# Designing a minibinder for D,D-heptose 1,7-bisphosphate phosphatase

The target was D,D-heptose 1,7-bisphosphate phosphatase from Bacillales.

Target sequence: MNKAVFLDRDGVINECMTERVKHVNRPSDLFILPGVAEAISKLNSAGFLIIIVTNQGGVGLRFMKPETLVRIHERLLSILKKQDAHIHDIAACIHKPKEVCACRKPNPGMIMTMAEKYEIDLANSFMVGDMETDIAAGKAAGTKTIRIGPEDENADFSAPSLLEAIPYILNQTTALKER

Starting binder sequence: MSEKERLIEKMKKEFPEVFEEYLKEIGLGPDEFLEDLFAMFGDNPELAFEFMKELKARLKERRRRR

Modelled complex:
């Protein structure tokens, strides 16, 4: 079975809610946060699948066309690939926030679908996000959970950035290798 | 009257073109749209307001291209 790190997109991989970018509405709004490419490359080298799971309710609200979200994600993958950071897949919930669905976080549906597709061992995998809903989704799926930003008592670990979470992730995996 | 209700009234007053043009275009009623908007931003009034400013700017840009 494979091990994965599930990543939220906004606030974990790319900048948002700052003066230069409030919301990523087009490819030109996409700015990768410091250290993210390095962090992903390290996780790649450690044998993790890297899968983005993101709520994109703006598509359902018609703030963004589905085609624009595709172009945003193509640019994201291109930028990271040039820095030797590989994303294996992207799951996006495009339903309106109040629409009933099985995929929008905190529902674990996107994580569970990817786990089936890639035969992922969820108990030895991680969900990393900067929102309470990310932590809830990971817990519901049975992953370990990491909160980016302020300390979160509901998460297994908290770190100010993805890069600073890497030692924790690798140390949890090292326990298995020491056998 | 709640803080959320006061913000909604302020938005309707400041962004009439969003409620008159944009919502008609996307087929949403005002109350349904506002519920979704606040759900998207976690009931953060500043972020919702900034989003409304962006919508107004998009409508203004479309009018210029006419």
């Amino acid at each position: 079975m494979n091990k994965a790190v599930f990543l939220d997109r906004d606030g974990v991989i790319n900048e948002c809610m700052t003066e230069r970018v409030k919301h990523v509405n087009r490819p030109s709004d996409l700015f990768i946060l410091p250290g993210v490419a390095e962090a992903i490359s390290k996780l790649n080298s450690a044998g993790f699948l890297i899968i983005i799971v993101t709520n994109q309710g703006g598509v359902g609200l018609r703030f963004m066309k589905p085609e624009t979200l595709v172009r945003i994600h193509e640019r994201l993958l291109s930028i990271l690939k040039k820095q030797d950071a590989h994303i294996h897949d992207i799951a996006a919930c495009i339903h309106k926030p109040k629409e009933v669905c099985a995929c929008r976080k905190p529902n674990p549906g996107m994580i569970m679908t990817m786990a089936e597709k890639y035969e992922i061992d969820l108990a030895n995998s991680f969900m990393v996000g900067d929102m309470e809903t990310d932590i809830a989704a990971g817990k519901a799926a049975g992953t370990k959970t990491i909160r980016i930003g302020p300390e979160d008592e509901n998460a297994d670990f908290s770190a100010p950035s993805l890069l600073e979470a890497i030692p924790y992730i690798l140390n949890q995996t090292t326990a298995l290798k020491e056998r | 009257m709640s803080e959320k209700e006061r913000l909604i009234e302020k938005m309707k007053k400041e962004f009439p073109e969003v409620f008159e043009e944009y919502l008609k275009e996307i087929g949403l009623g005002p109350d349904e749209f506002l519920e979704d908007l606040f759900a998207m931003f976690g009931d953060n009034p500043e972020l919702a307001f900034e989003f409304m400013k962006e919508l107004k700017a998009r409508l203004k840009e479309r009018r210029r291209r006419r």

Every structure and binding change described here was predicted by a model, and none was measured.

## Step 1: E35K/F41W

E35K/F41W underperformed the starting design in silico. These mutations reversed a charge and enlarged an aromatic side chain in the binder's helix 3. Neither design had a reliable placement on the target, so contacts could not explain the difference. The starting design remained the baseline.

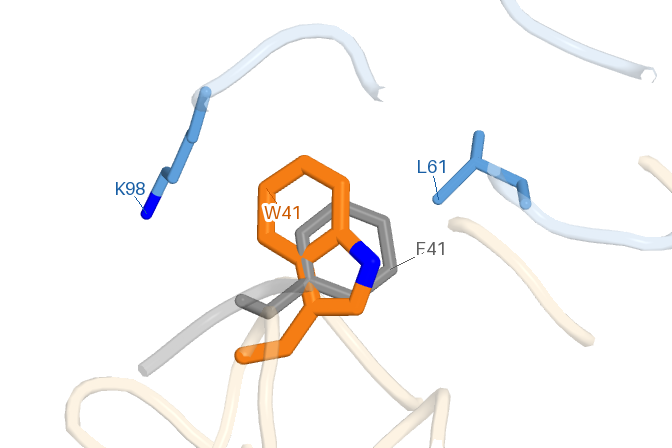
F41W near target L61 and K98, with the old binder overlaid on the new pose, the old side chain gray, the new one orange and target residues blue. Only one of the repeated predictions is pictured each time, with dashes for its possible hydrogen bonds; the text follows the consensus of the predictions, so the two can differ.

## Step 2: E54M

The calculation disfavored E54M, which traded an acid in helix 4 for a flexible hydrophobic side chain. The binder's position remained uncertain, leaving no interactions to interpret, and the mutation was dropped.

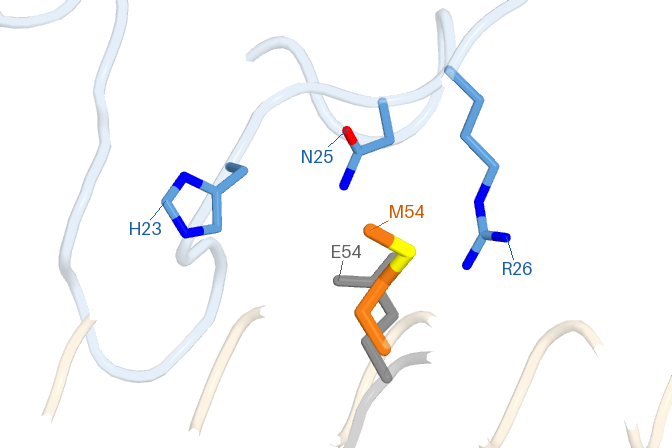
E54M with target H23, N25 and R26.

## Step 3: I26Y/F51L

I26Y/F51L gave a poorer predicted binder. Helix 2 gained an aromatic ring and helix 4 lost one, but without a dependable pose neither change could be tied to the result. The baseline stood.

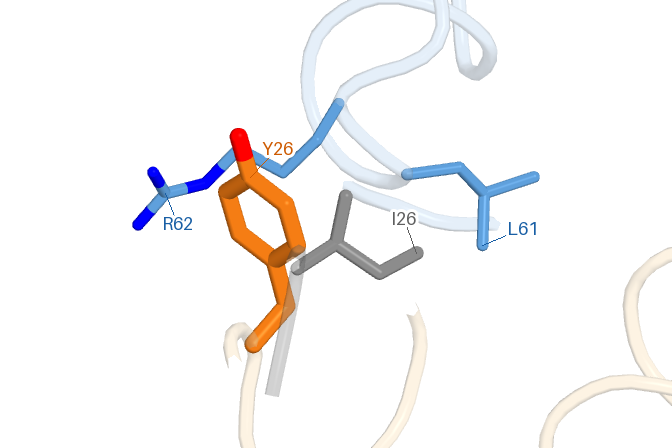
I26Y with target L61 and R62.

## Step 4: I26L/L47F

I26L/L47F outperformed the baseline in silico and replaced it. The model now placed the binder with confidence. Binder L26, in helix 2, lay against target L61 and R62, while F47, in helix 4, rested on target M17 and K22.

Lysine and arginine carry hydrocarbon stems beneath their charges, so both patches could plausibly accommodate a hydrophobic partner. Because the mutations arrived together, their contributions could not be separated.

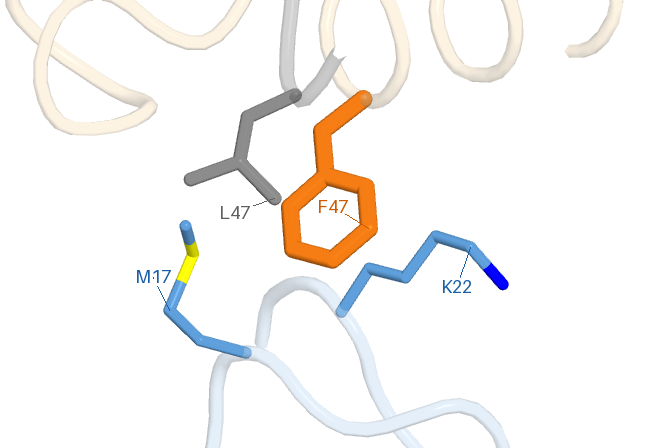
L47F with target M17 and K22.

## Step 5: G42R

G42R made the design far more likely to bind, by the model. The glycine, in the binder loop following helix 3, had made no consistent contact. Arginine formed a salt bridge with target D130, hydrogen-bonded to the backbone of target D10 and lay along M17 and M131. Binder F47 also picked up target T18.

Arginine probably suited this site because its positive tip could pair with the acid while its long stem met the methionines. G42R joined the baseline.

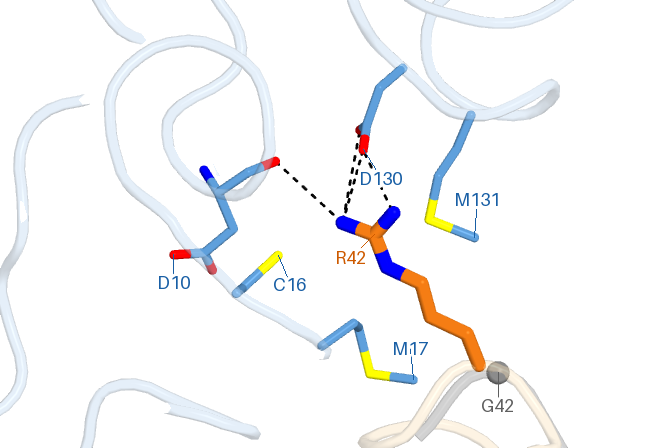
G42R with target D10, C16, M17, D130 and M131.

## Step 6: E25G/M40F

E25G/M40F was strongly disfavored by the calculation and was discarded. Binder E25, in helix 2, had only grazed target R62, whereas M40, in helix 3, had nestled among target H23, G57, G58, L61, F63 and P97. The variant could no longer be placed reliably. Glycine might have loosened the helix, or the ring might have fitted poorly, but this pair could not distinguish the two.

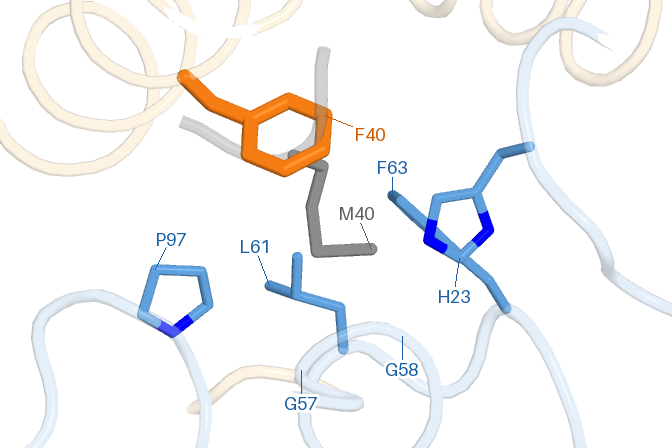
M40F with target H23, G57, G58, L61, F63 and P97, the variant overlaid on the earlier pose.

## Step 7: M40F

On its own, M40F underperformed by a wide margin in silico and was not kept. The well-defined pose vanished again, so this mutation needed no help from E25G to do harm. Target G57 and G58 have no side chains, which lets a partner approach their backbone closely. A slender, flexible methionine presumably followed that surface better than a rigid ring could.

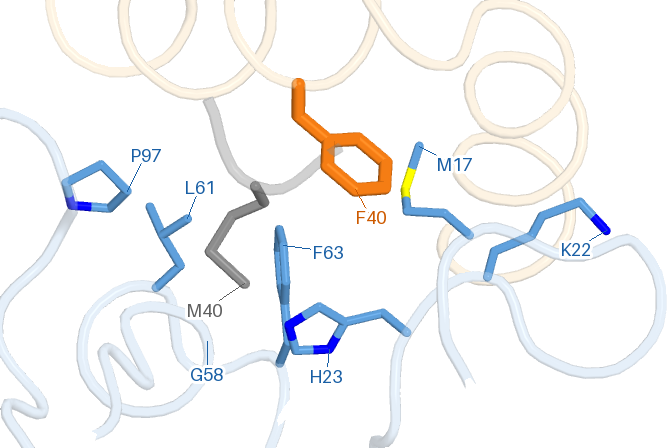
M40F with target M17, K22, H23, G58, L61, F63 and P97, the variant overlaid on the earlier pose.

## Step 8: L26T/A39L

L26T/A39L produced a much poorer predicted binder, leaving the baseline unchanged. The shorter, more polar threonine only brushed target L61 and R62, where leucine had packed. In helix 3, binder A39 had touched target P97, and leucine there reached K98 as well.

Meanwhile, binder M40 lost target G57, G58 and L61. Extra bulk next door may have lifted it away, or thinner packing at position 26 may have shifted the binder.

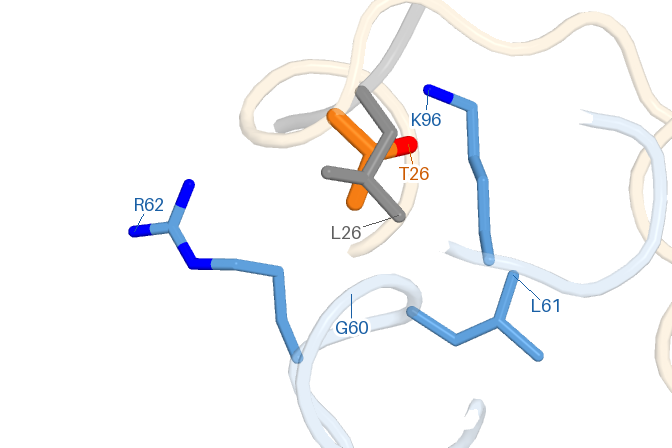
L26T with target G60, L61, R62 and K96.

## Step 9: L26F/R58K

With L26F/R58K, binding became far less likely, by the model, and both mutations were set aside. Binder F26 kept target L61 and R62 and added K96, but binder E35 lost target K98.

In helix 4, binder R58 had hydrogen-bonded to the backbone of target F63, despite sitting near the like-charged target R26. Lysine made only glancing contact with F63. Losing arginine's reach and hydrogen bond could explain the decline, although the ring at position 26 might also have contributed.

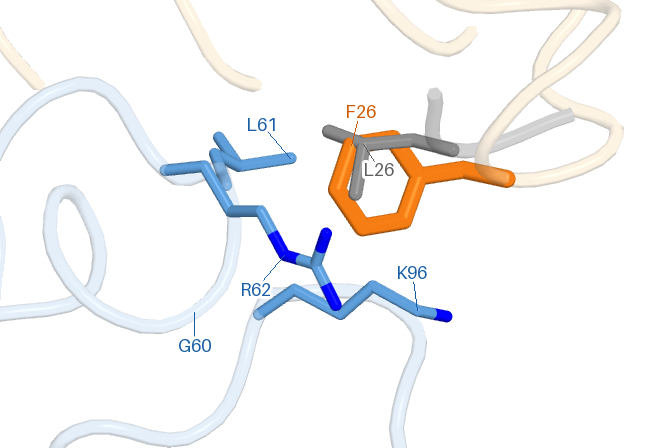
L26F with target G60, L61, R62 and K96.

## Step 10: L55Y

The calculation favored L55Y, and it entered the baseline. In helix 4, leucine had packed against target F63, yet tyrosine merely skimmed target R62.

The gains lay elsewhere. Binder E25 formed a salt bridge with target R62, binder Y22 met target L61, and binder D36 met target K96. In exchange, binder Y22 and F33 left target F63, and M40 left target L61. The benefit therefore seemed indirect, perhaps arising from a slight reseating of the helices.

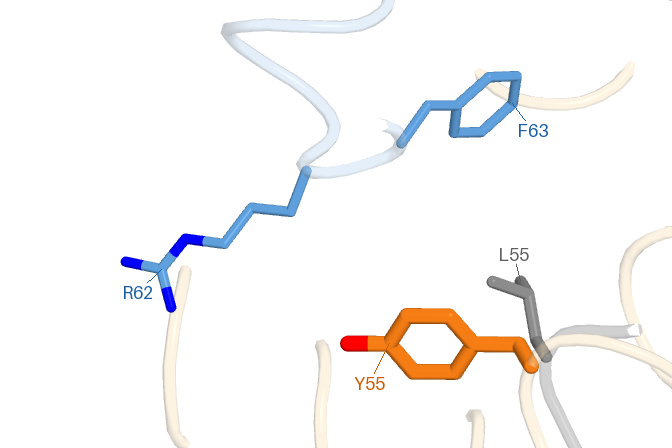
L55Y with target R62 and F63.

## Step 11: M40F/E46R

M40F/E46R was far less likely to bind than the new baseline, by the model, and was rejected. Binder M40 had been touching target H23, G57, G58, F63 and P97, while E46, in helix 4, had no lasting partner. The variant had no trustworthy pose. This resembled M40F alone and said little about the charge reversal.

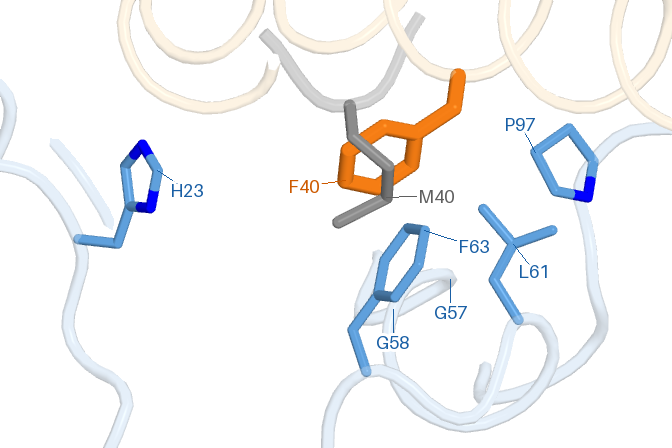
M40F with target H23, G57, G58, L61, F63 and P97.

## Step 12: M40F/F51Y

M40F/F51Y greatly underperformed in silico, so the baseline held. This time a pose survived. Binder F40 retained most of methionine's partners, gaining target L61 but losing P97, and binder F41 lost target K22. In helix 4, Y51 rested on target F63 just as phenylalanine had.

These modest shifts did not fully explain so large a decline. The ring at position 40 could evidently touch the site, but probably still fitted it less well.

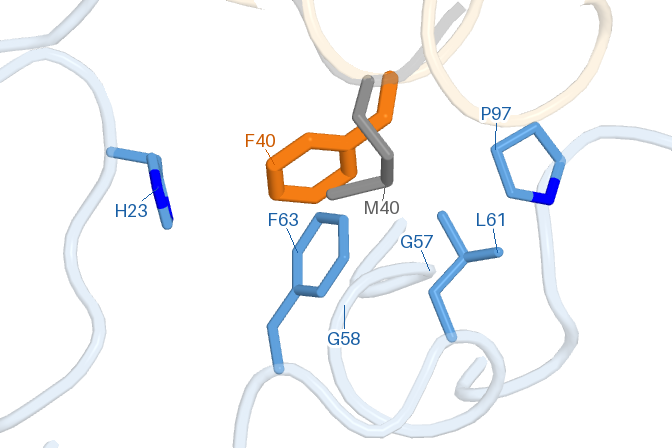
M40F with target H23, G57, G58, L61, F63 and P97.

## Step 13: L37V/M40F

The calculation heavily disfavored L37V/M40F, which was not carried forward. Binder L37 and M40 had both pressed on target F63 from helix 3, and the variant lost its defined placement. Valine is shorter than leucine and less suited to helices, but M40F alone had already had this effect, so valine's role remained unclear.

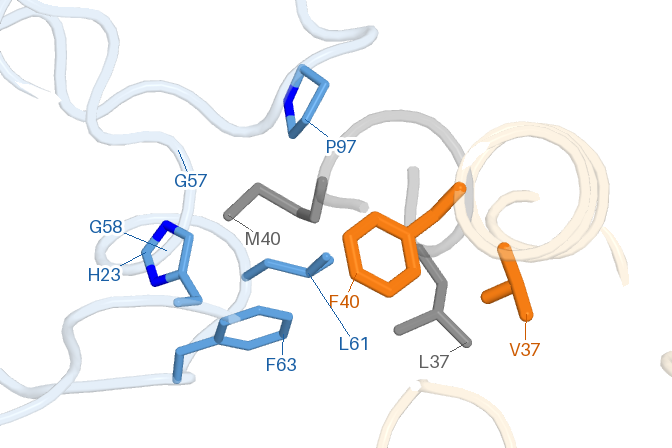
L37V/M40F with target H23, G57, G58, L61, F63 and P97, the variant overlaid on the earlier pose.

## Step 14: F41Q

F41Q was a much poorer predicted binder and was dropped. From helix 3, the phenylalanine had spanned target K22 and F63, whereas glutamine touched only target H23.

Its neighbors shifted too. Binder M40 exchanged target H23 for L61, F47 exchanged target K22 for H23, and R42 lost target M17. A polar amide apparently could not replace a ring that both covered nonpolar surface and helped position the surrounding side chains.

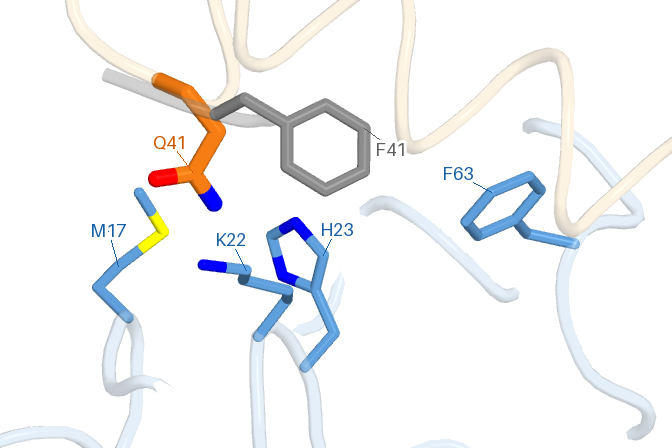
F41Q with target M17, K22, H23 and F63.

## Step 15: L26M/F41R

L26M/F41R underperformed sharply in silico, and the baseline was retained. Binder L26 had lain on target R62, and F41 on target K22 and F63, but the variant could not be positioned with confidence. Arginine removed the ring and may have brought a positive charge near target K22. That reading agreed with F41Q, though L26M could not be cleared.

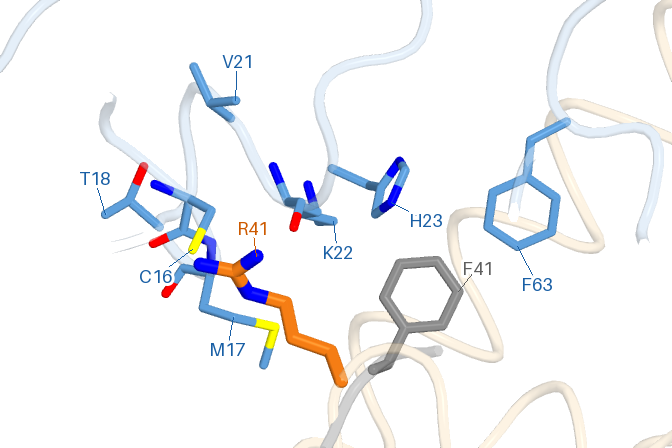
F41R with target C16, M17, T18, V21, K22, H23 and F63, the variant overlaid on the earlier pose.

## The best design

The best design carried I26L/G42R/L47F/L55Y. It was a far better predicted binder than the start, with a confidently modelled interface.

Final binder sequence: MSEKERLIEKMKKEFPEVFEEYLKELGLGPDEFLEDLFAMFRDNPEFAFEFMKEYKARLKERRRRR

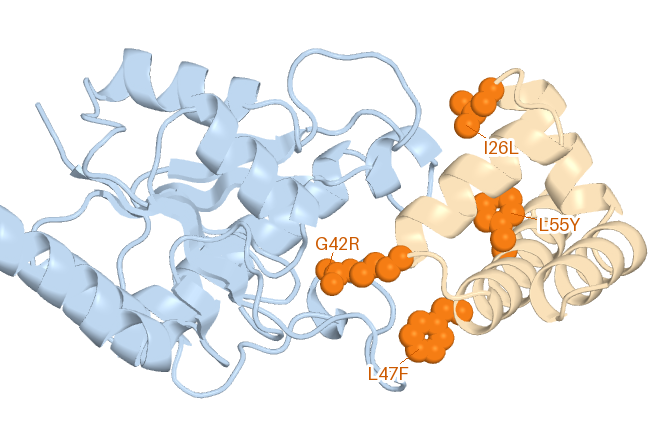
The whole final complex, with the target pale blue, the binder pale orange and side chains that differ from the start as orange spheres.

## What the predictions favor

The predictions favor a hydrophobic center on the binder's helix 3: flexible M40 against target H23, G57, G58, F63 and P97, and aromatic F41 across target K22 and F63. Binder L37 and F51 also covered target F63. On the flanks, L26 met target R62 and F47 met target M17, T18 and K22, though these two were favored only as a pair. Tyrosine at binder position 55 seemed to help indirectly.

Around that center, the predictions favor complementary charges, most clearly binder R42 with target D130. Binder E25 and D36 paired with target R62 and K96, while binder Y22, D36 and R58 hydrogen-bonded to the target's backbone. These latter contacts were not tested individually.

The clearest things to avoid are phenylalanine at binder position 40 and a polar replacement for F41. Further changes at position 26, extra bulk at 39 and lysine at 58 also warrant caution, although each was disfavored only alongside another mutation.